Client: The target is ribonuclease P/MRP protein subunit POP5 from Taphrinales: MVRLKNRYILFEVLHPSTEVLSISQRQLVDMLRDEVALNFGKHGSGLLASSLHLKYYSSMTGRGILQADRAHYRLAWAALTYLKLPGQHRVSNEAIGPVIKVLGISGTIRKAEERLISVDQHQLFIQG

The starting minibinder is: SILVKLVEEIVEIAKEQKNEELEEAAEEFLEKMEKSDEDDEWKEILIKIAIKVVKDPDDSPAYKVQVIKQLIQLFVDN

Predicted starting complex, target first:
């Protein structure tokens, strides 16, 4: 069997409210696939869609790990940076709505999980 | 080049919007794009995203800055 090369994108949904709790894993992946189709053309959406798998997502932290193949992971990364999530609307020009921050890229799921743990530990230190 | 002119448009839009932080981010975007060894196809994808975000009237000034700063990271020279 040919070994498939994947990349794992660790991301965090930054949310000013509890609206993040209403977004399912399926909704997030569907929105991402739609965004790729809109911005990178129809020929890209089929290849990226078959490679995208949300390996982990916690509504408690808003953090997740997205798997994509090595050939298209940068398209998924780019889409995540500007994906607009439903929820908080801009109520002023200074407000930031829900946004996704990419925290890192890893070649294995284990490295992505290690980085997730490190981010969680750092976050607790800053808050505490 | 045509890519440089497109990014200069982003800088001018930031000036018209009187968003100094966005202007600084757009100038950094231009610098990183010019120094990057990435192919022009990838650079063009990132520039098109930047233009779309900066021109969208529904995007807040702060959101525009955050997206541009994140796009800079995609000029990776690994």
């Amino acid at each position: 069997m040919v070994r498939l090369k994947n990349r794992y994108i660790l991301f965090e949904v930054l949310h000013p409210s509890t609206e993040v709790l209403s977004i399912s894993q399926r909704q997030l992946v569907d929105m991402l696939r739609d965004e790729v189709a809109l911005n990178f053309g129809k020929h890209g959406s089929g290849l990226l869609a078959s490679s995208l798998h949300l390996k982990y997502y916690s509504s408690m932290t808003g953090r997740g790990i997205l798997q994509a193949d090595r050939a298209h992971y940068r398209l998924a990364w780019a889409a995540l940076t500007y994906l607009k999530l439903p929820g908080q609307h801009r109520v002023s020009n200074e407000a930031i709505g829900p946004v996704i921050k990419v925290l890192g890229i890893s070649g294995t799921i284990r490295k992505a999980e290690e980085r997730l743990i490190s981010v969680d530990q750092h976050q607790l230190f800053i808050q505490g | 080049s045509i890519l440089v002119k497109l990014v200069e448009e982003i800088v001018e839009i930031a000036k018209e919007q009187k968003n100094e932080e966005l202007e600084e981010a757009a100038e950094e975007f231009l610098e990183k794009m010019e120094k990057s060894d990435e192919d022009d196809e990838w650079k063009e994808i990132l520039i098109k995203i930047a233009i779309k975000v900066v021109k969208d009237p529904d995007d807040s000034p702060a959101y525009k800055v955050q997206v541009i700063k994140q796009l800079i990271q995609l000029f990776v020279d690994n």

Consultant: All structures and binding effects here are computed, not measured.

Client: In the binder, Glu38 forms a salt bridge with target Arg74, Ile45 rests on target Phe40, and Gln73 grazes target Trp77. Might E38A/I45Q/Q73G be expected to bind more poorly?

Consultant: Yes, poorer binding is expected, with no reliable placement on the target. Losing a charge pair, making a hydrophobic contact polar and putting glycine in a helix could each contribute.

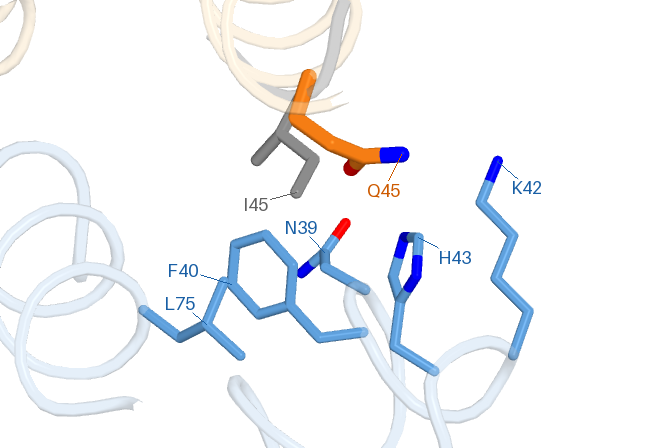
I45Q is shown near target Phe40 and His43, with the old side chain gray, the new one orange and target residues blue. These views use one predicted model apiece and draw its polar contacts as dashes; the discussion ignores those that don't recur across predictions.

Client: Binder Ile49 lies against target Phe40 and Tyr82, while binder Ala62 brushes target Ile96. True or false: I49L/A62M would boost affinity.

Consultant: False; predicted affinity stays about level, so the parent sequence stands. Leu49 meets target Asn39 and Tyr82, and Met62 reaches target Ala95 and Ile96. Binder Gln70 loses contacts, perhaps offsetting the gains.

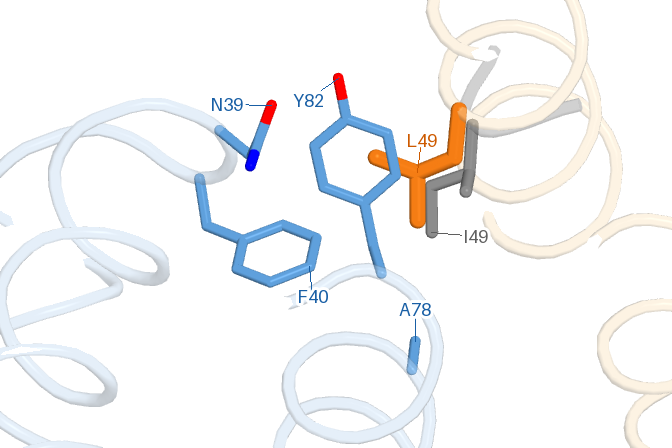
I49L is shown with target Asn39, Phe40 and Tyr82.

Client: Binder Lys52 pairs with target Glu35, and binder Leu71 skims target Thr81. Binder Tyr63 hydrogen-bonds to the target's Tyr82 backbone and leans on its Lys84 and Val99. What's the verdict on K52S/Y63R/L71Q?

Consultant: Unfavorable: much weaker predicted binding, without a dependable pose. The lost salt bridge may matter, but no single substitution can be blamed.

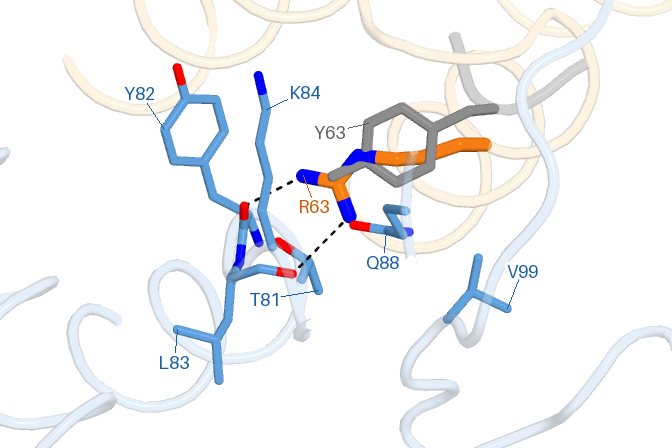
Y63R is shown with target Tyr82, Lys84 and Val99.

Client: Binder Leu46, Val53 and Asp58 lightly touch target Ala78, Tyr82 and Arg90, respectively. Quick question: does L46M/V53E/D58Y improve binding?

Consultant: No, it is predicted to bind worse, and its placement is uncertain. One possibility is that Glu53 puts a charge where the target's Tyr82 ring prefers a nonpolar neighbor.

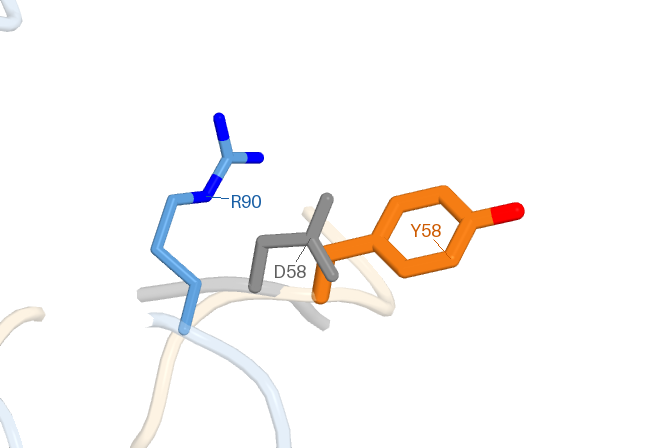
D58Y is shown beside target Arg90.

Client: Binder Ile49 contacts target Phe40 and Tyr82, and binder Leu71 sits at the edge of target Thr81. True or false: I49M/L71T would cost some binding.

Consultant: True, the prediction loses binding and yields no trustworthy complex. Threonine is smaller than leucine and less suited to a helix, though flexible Met49 could also be responsible.

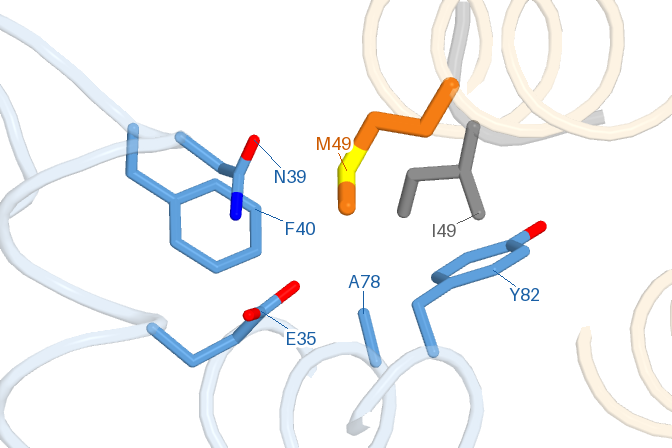
I49M is shown with target Phe40 and Tyr82.

Client: Binder Ile45 covers target Phe40, and binder Tyr63 engages target Tyr82, Lys84 and Val99. Might I45E/Y63L be expected to bind more poorly?

Consultant: Yes, far poorer binding is expected, with no settled pose. Glutamate probably suits the Phe40 ring badly, and leucine may not reach as far as tyrosine.

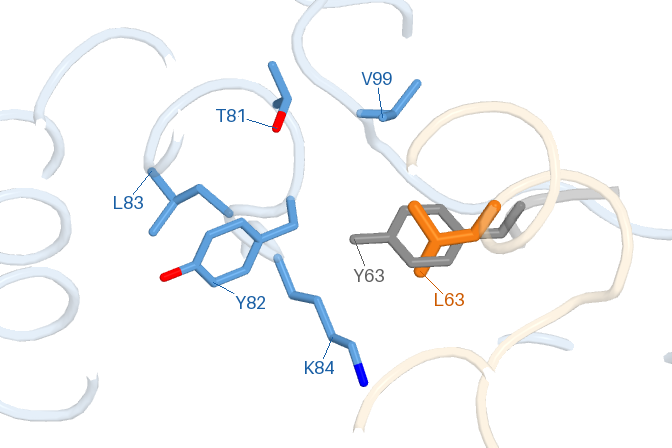
Y63L, overlaid on the parent's pose, is shown with target Tyr82, Lys84 and Val99.

Client: Binder Gln70 touches target Thr81 and hydrogen-bonds to the target backbone at Ile100 and Val102. Binder Leu74 rests on target Trp77 and Ala78, while binder Val76 has no steady contact. True or false: Q70Y/L74F/V76L would boost affinity.

Consultant: False; predicted affinity drops sharply, and no convincing arrangement emerges. The rings may crowd this patch, and tyrosine lacks the amide that bonds to the target strand.

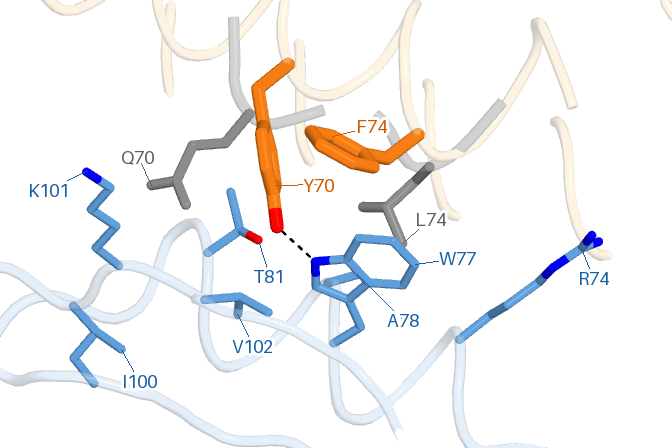
Q70Y and L74F are shown with target Trp77, Thr81 and Val102.

Client: Binder Asp56 pairs with target Lys84, binder Gln70 bonds to that strand, and binder Val76 has no lasting partner. What's the verdict on D56G/Q70E/V76I?

Consultant: Unfavorable: weaker predicted binding and an unresolved pose. Glycine gives up the salt bridge, and glutamate cannot donate hydrogen bonds to backbone carbonyls; either may hurt.

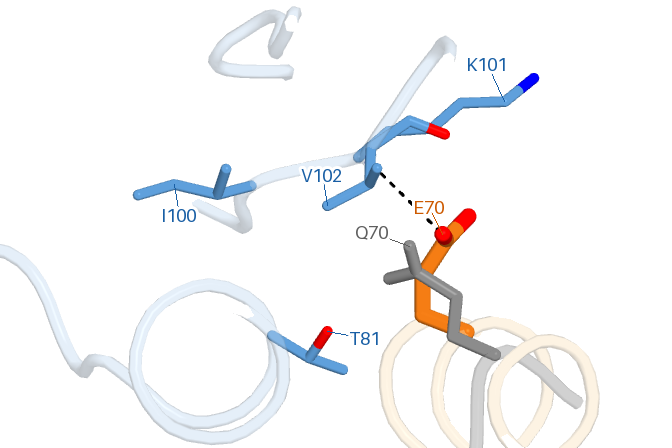
Q70E is shown with target Thr81, Ile100 and Val102.

Client: Binder Lys32 and Asp77 make no steady target contact, while binder Tyr63 bonds to the target's Tyr82 backbone. Does K32T/Y63F/D77H improve binding?

Consultant: Yes, predicted binding goes up, making this the parent sequence. Phe63 nestles against target Tyr82 and Lys84, so the hydroxyl seems dispensable. Binder Ile45 adds contacts with target His43 and Leu75. Thr32 and His77 have no steady partners, yet cannot be ruled out as contributors.

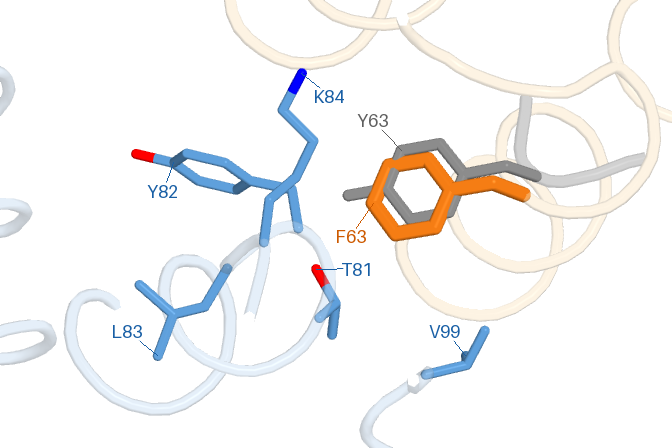
Y63F is shown with target Tyr82, Lys84 and Val99.

Client: Binder Ser60 brushes target Ala95, and binder Phe63 and Val67 both contact target Tyr82. True or false: S60I/F63D/V67Y would cost some binding.

Consultant: True, predicted binding falls steeply, with no credible placement. Short, charged Asp63 probably cannot replace the ring's packing, and Tyr67 may be too bulky.

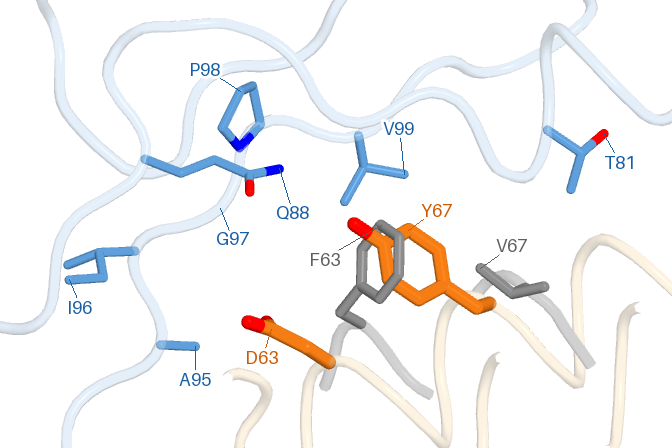
F63D and V67Y are shown with target Thr81, Ile96 and Val99.

Client: Binder Trp42 lies on target Arg74 and Leu75, binder Val53 touches target Tyr82, and binder Asn78 hydrogen-bonds to target Tyr73. Might W42S/V53W/N78G be expected to bind more poorly?

Consultant: Yes, much poorer binding is expected, and the pose is unreliable. Serine removes a broad packing surface and glycine a polar side chain, while Trp53 may overfill its space.

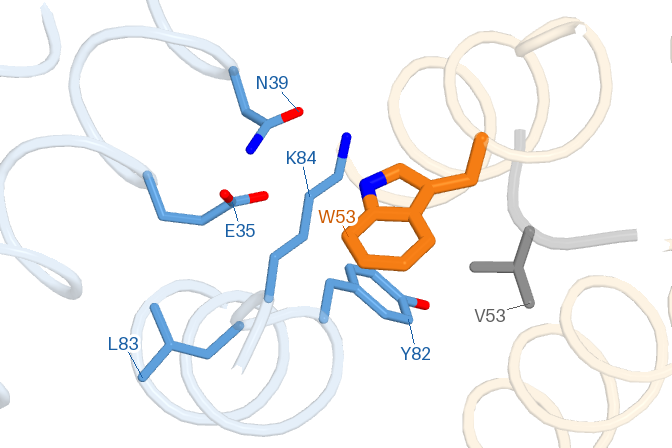
V53W is shown with target Asn39, Tyr82 and Lys84.

Client: Binder Ile49 sits against target Phe40 and Tyr82, and binder Leu74 against target Trp77 and Ala78. True or false: I49L/L74M would boost affinity.

Consultant: False; predicted affinity goes down. Leu49 meets target Ala78 and Tyr82, and Met74 adds target Thr81, but binder Lys52 loses its salt bridge and binder Trp42 and Ile45 shed contacts. Since I49L appeared in a neutral candidate, Met74 is the likelier, though unproven, cause.

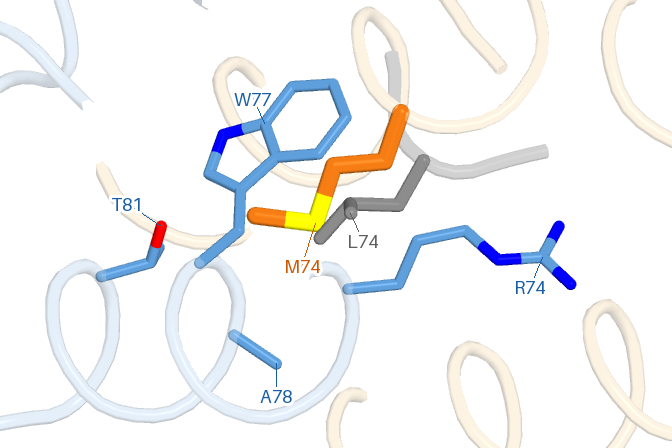
L74M is shown with target Trp77, Ala78 and Thr81.

Client: Binder Asp59 pairs with target Lys84, binder Phe63 rests on target Tyr82 and Lys84, and binder Ile49 has those same contacts. What's the verdict on I49L/D59N/F63R?

Consultant: Favorable: stronger predicted binding, and a new parent sequence. Leu49 touches target Asn39 and Tyr82, while Asn59 only grazes target Lys84. Arg63 hydrogen-bonds to the target backbone at Thr81 and Tyr82 and lies along target Val99. Arginine may suit the exposed carbonyls at this target helix's end, so its earlier poor showing may reflect the accompanying substitutions.

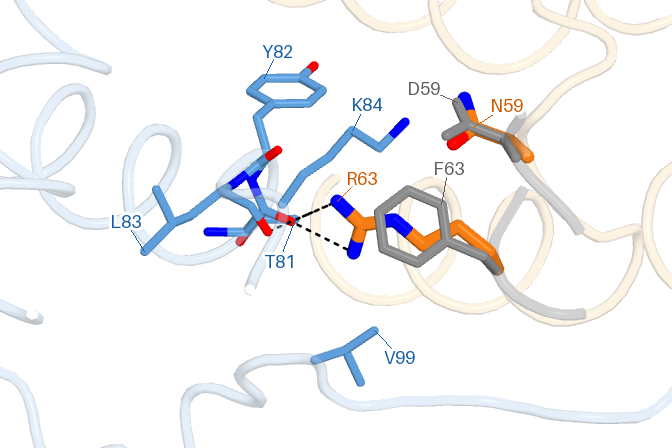
F63R and D59N are shown with target Thr81, Tyr82 and Lys84.

Client: Binder Trp42 leans on target Arg74, binder Asp58 has no steady partner, and binder Arg63 makes those backbone bonds. Does W42L/D58E/R63N improve binding?

Consultant: No, it is predicted to bind far worse, with no clear docking position. Asparagine is probably too short to replace arginine, and leucine offers less surface than tryptophan.

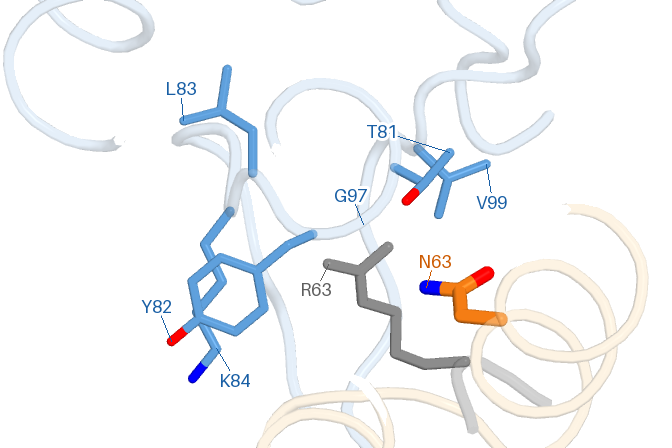
R63N is shown with target Thr81, Tyr82 and Val99.

Client: Binder Glu41 skims target His43, and binder Ala50's backbone hydrogen-bonds to target Tyr82. True or false: E41A/A50K would cost some binding.

Consultant: True, much of the predicted binding is lost, along with any dependable pose. With its backbone so close to target Tyr82, position 50 may have no room for lysine.

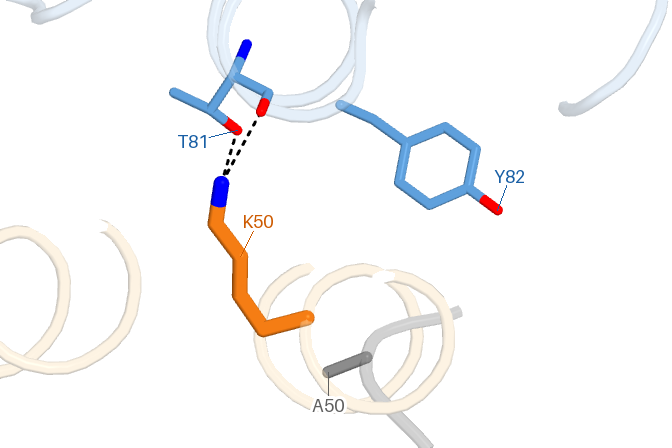
A50K is shown with target Thr81 and Tyr82.

Client: Binder Ala62 has no steady contact, binder Gln70 engages target Trp77, Thr81 and Val102, and binder Gln73 rests on target Trp77. Might A62M/Q70N/Q73D be expected to bind more poorly?

Consultant: No; it should bind better by prediction, and becomes the parent sequence. Met62 reaches target Leu14 and Val99. Asn70 hydrogen-bonds to target Thr81 and the target backbone at Ile100 and Val102, while Asp73 stays against target Trp77. Added hydrophobic packing and a snugger amide may both help.

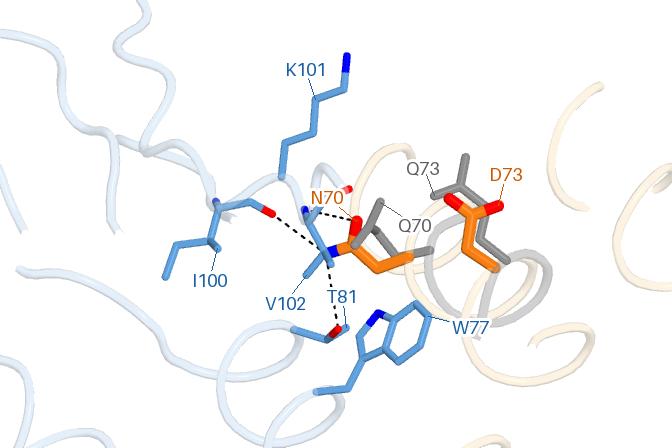
Q70N and Q73D are shown with target Trp77, Thr81 and Val102.

Client: Binder Glu41 brushes target His43. Binder Leu46 contacts target Phe40 and Ala78, its backbone bonding to target Tyr82. True or false: E41Y/L46M would boost affinity.

Consultant: True, predicted affinity goes up, and both substitutions stay. Met46 keeps those contacts and also presses against target Tyr82, while Tyr41 has no steady partner. Binder Glu38 pairs with target Arg74, and binder Trp42 reaches target Phe40. Methionine may fill this hydrophobic patch better, though it also appeared in a weaker candidate with V53E/D58Y.

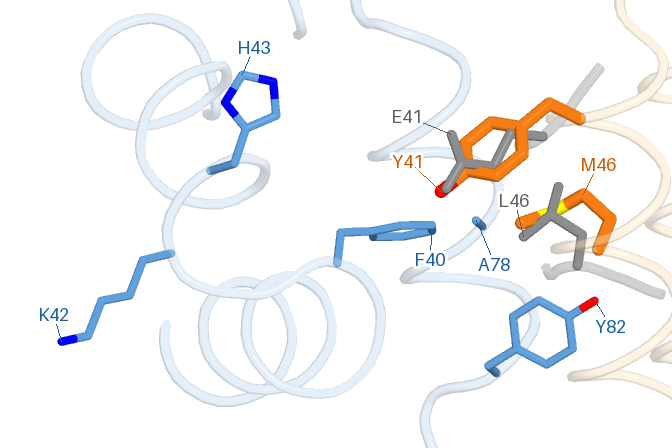
L46M and E41Y are shown with target Phe40, His43 and Tyr82.

Client: Which design is best overall?

Consultant: That last candidate, predicted to bind far better than the start, with a confidently modelled interface: SILVKLVEEIVEIAKEQKNEELEEAAEEFLETMEKSDEDDYWKEIMIKLAIKVVKDPDNSPMRKVQVIKNLIDLFVHN

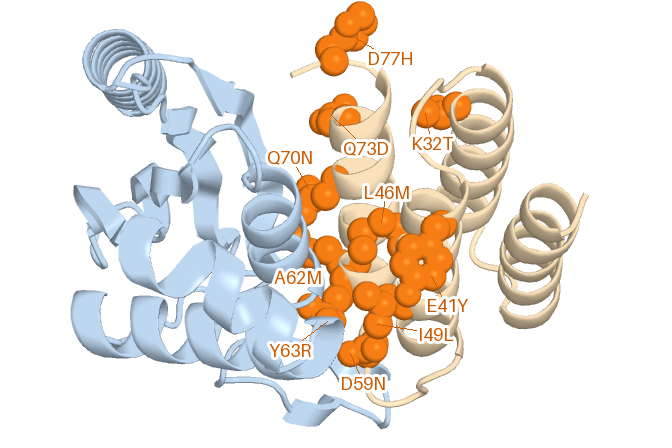
The final complex shows the target in pale blue, the binder in pale orange and the changed side chains as orange spheres.

Client: What does this target want from a binder?

Consultant: The predictions favor two helices covering the target's Phe40, Trp77, Ala78 and Tyr82 with nonpolar side chains: binder Trp42, Met46, Leu49, Val53, Val67, Leu71 and Leu74. Binder Met62 extends that cover to target Leu14 and Val99.

They also favor a long hydrogen-bond donor or an aromatic ring at binder position 63, and an amide at 70 facing the target strand's backbone. At the rim, binder Glu38 and Asp58 pair with target Arg74 and Arg90.

Because substitutions came in groups, the cautions are inferences. The predictions disfavor polar residues at binder position 45, smaller ones at 42 or 63, bulky ones at 50, 53, 67 or 74, and giving up the amide at 70.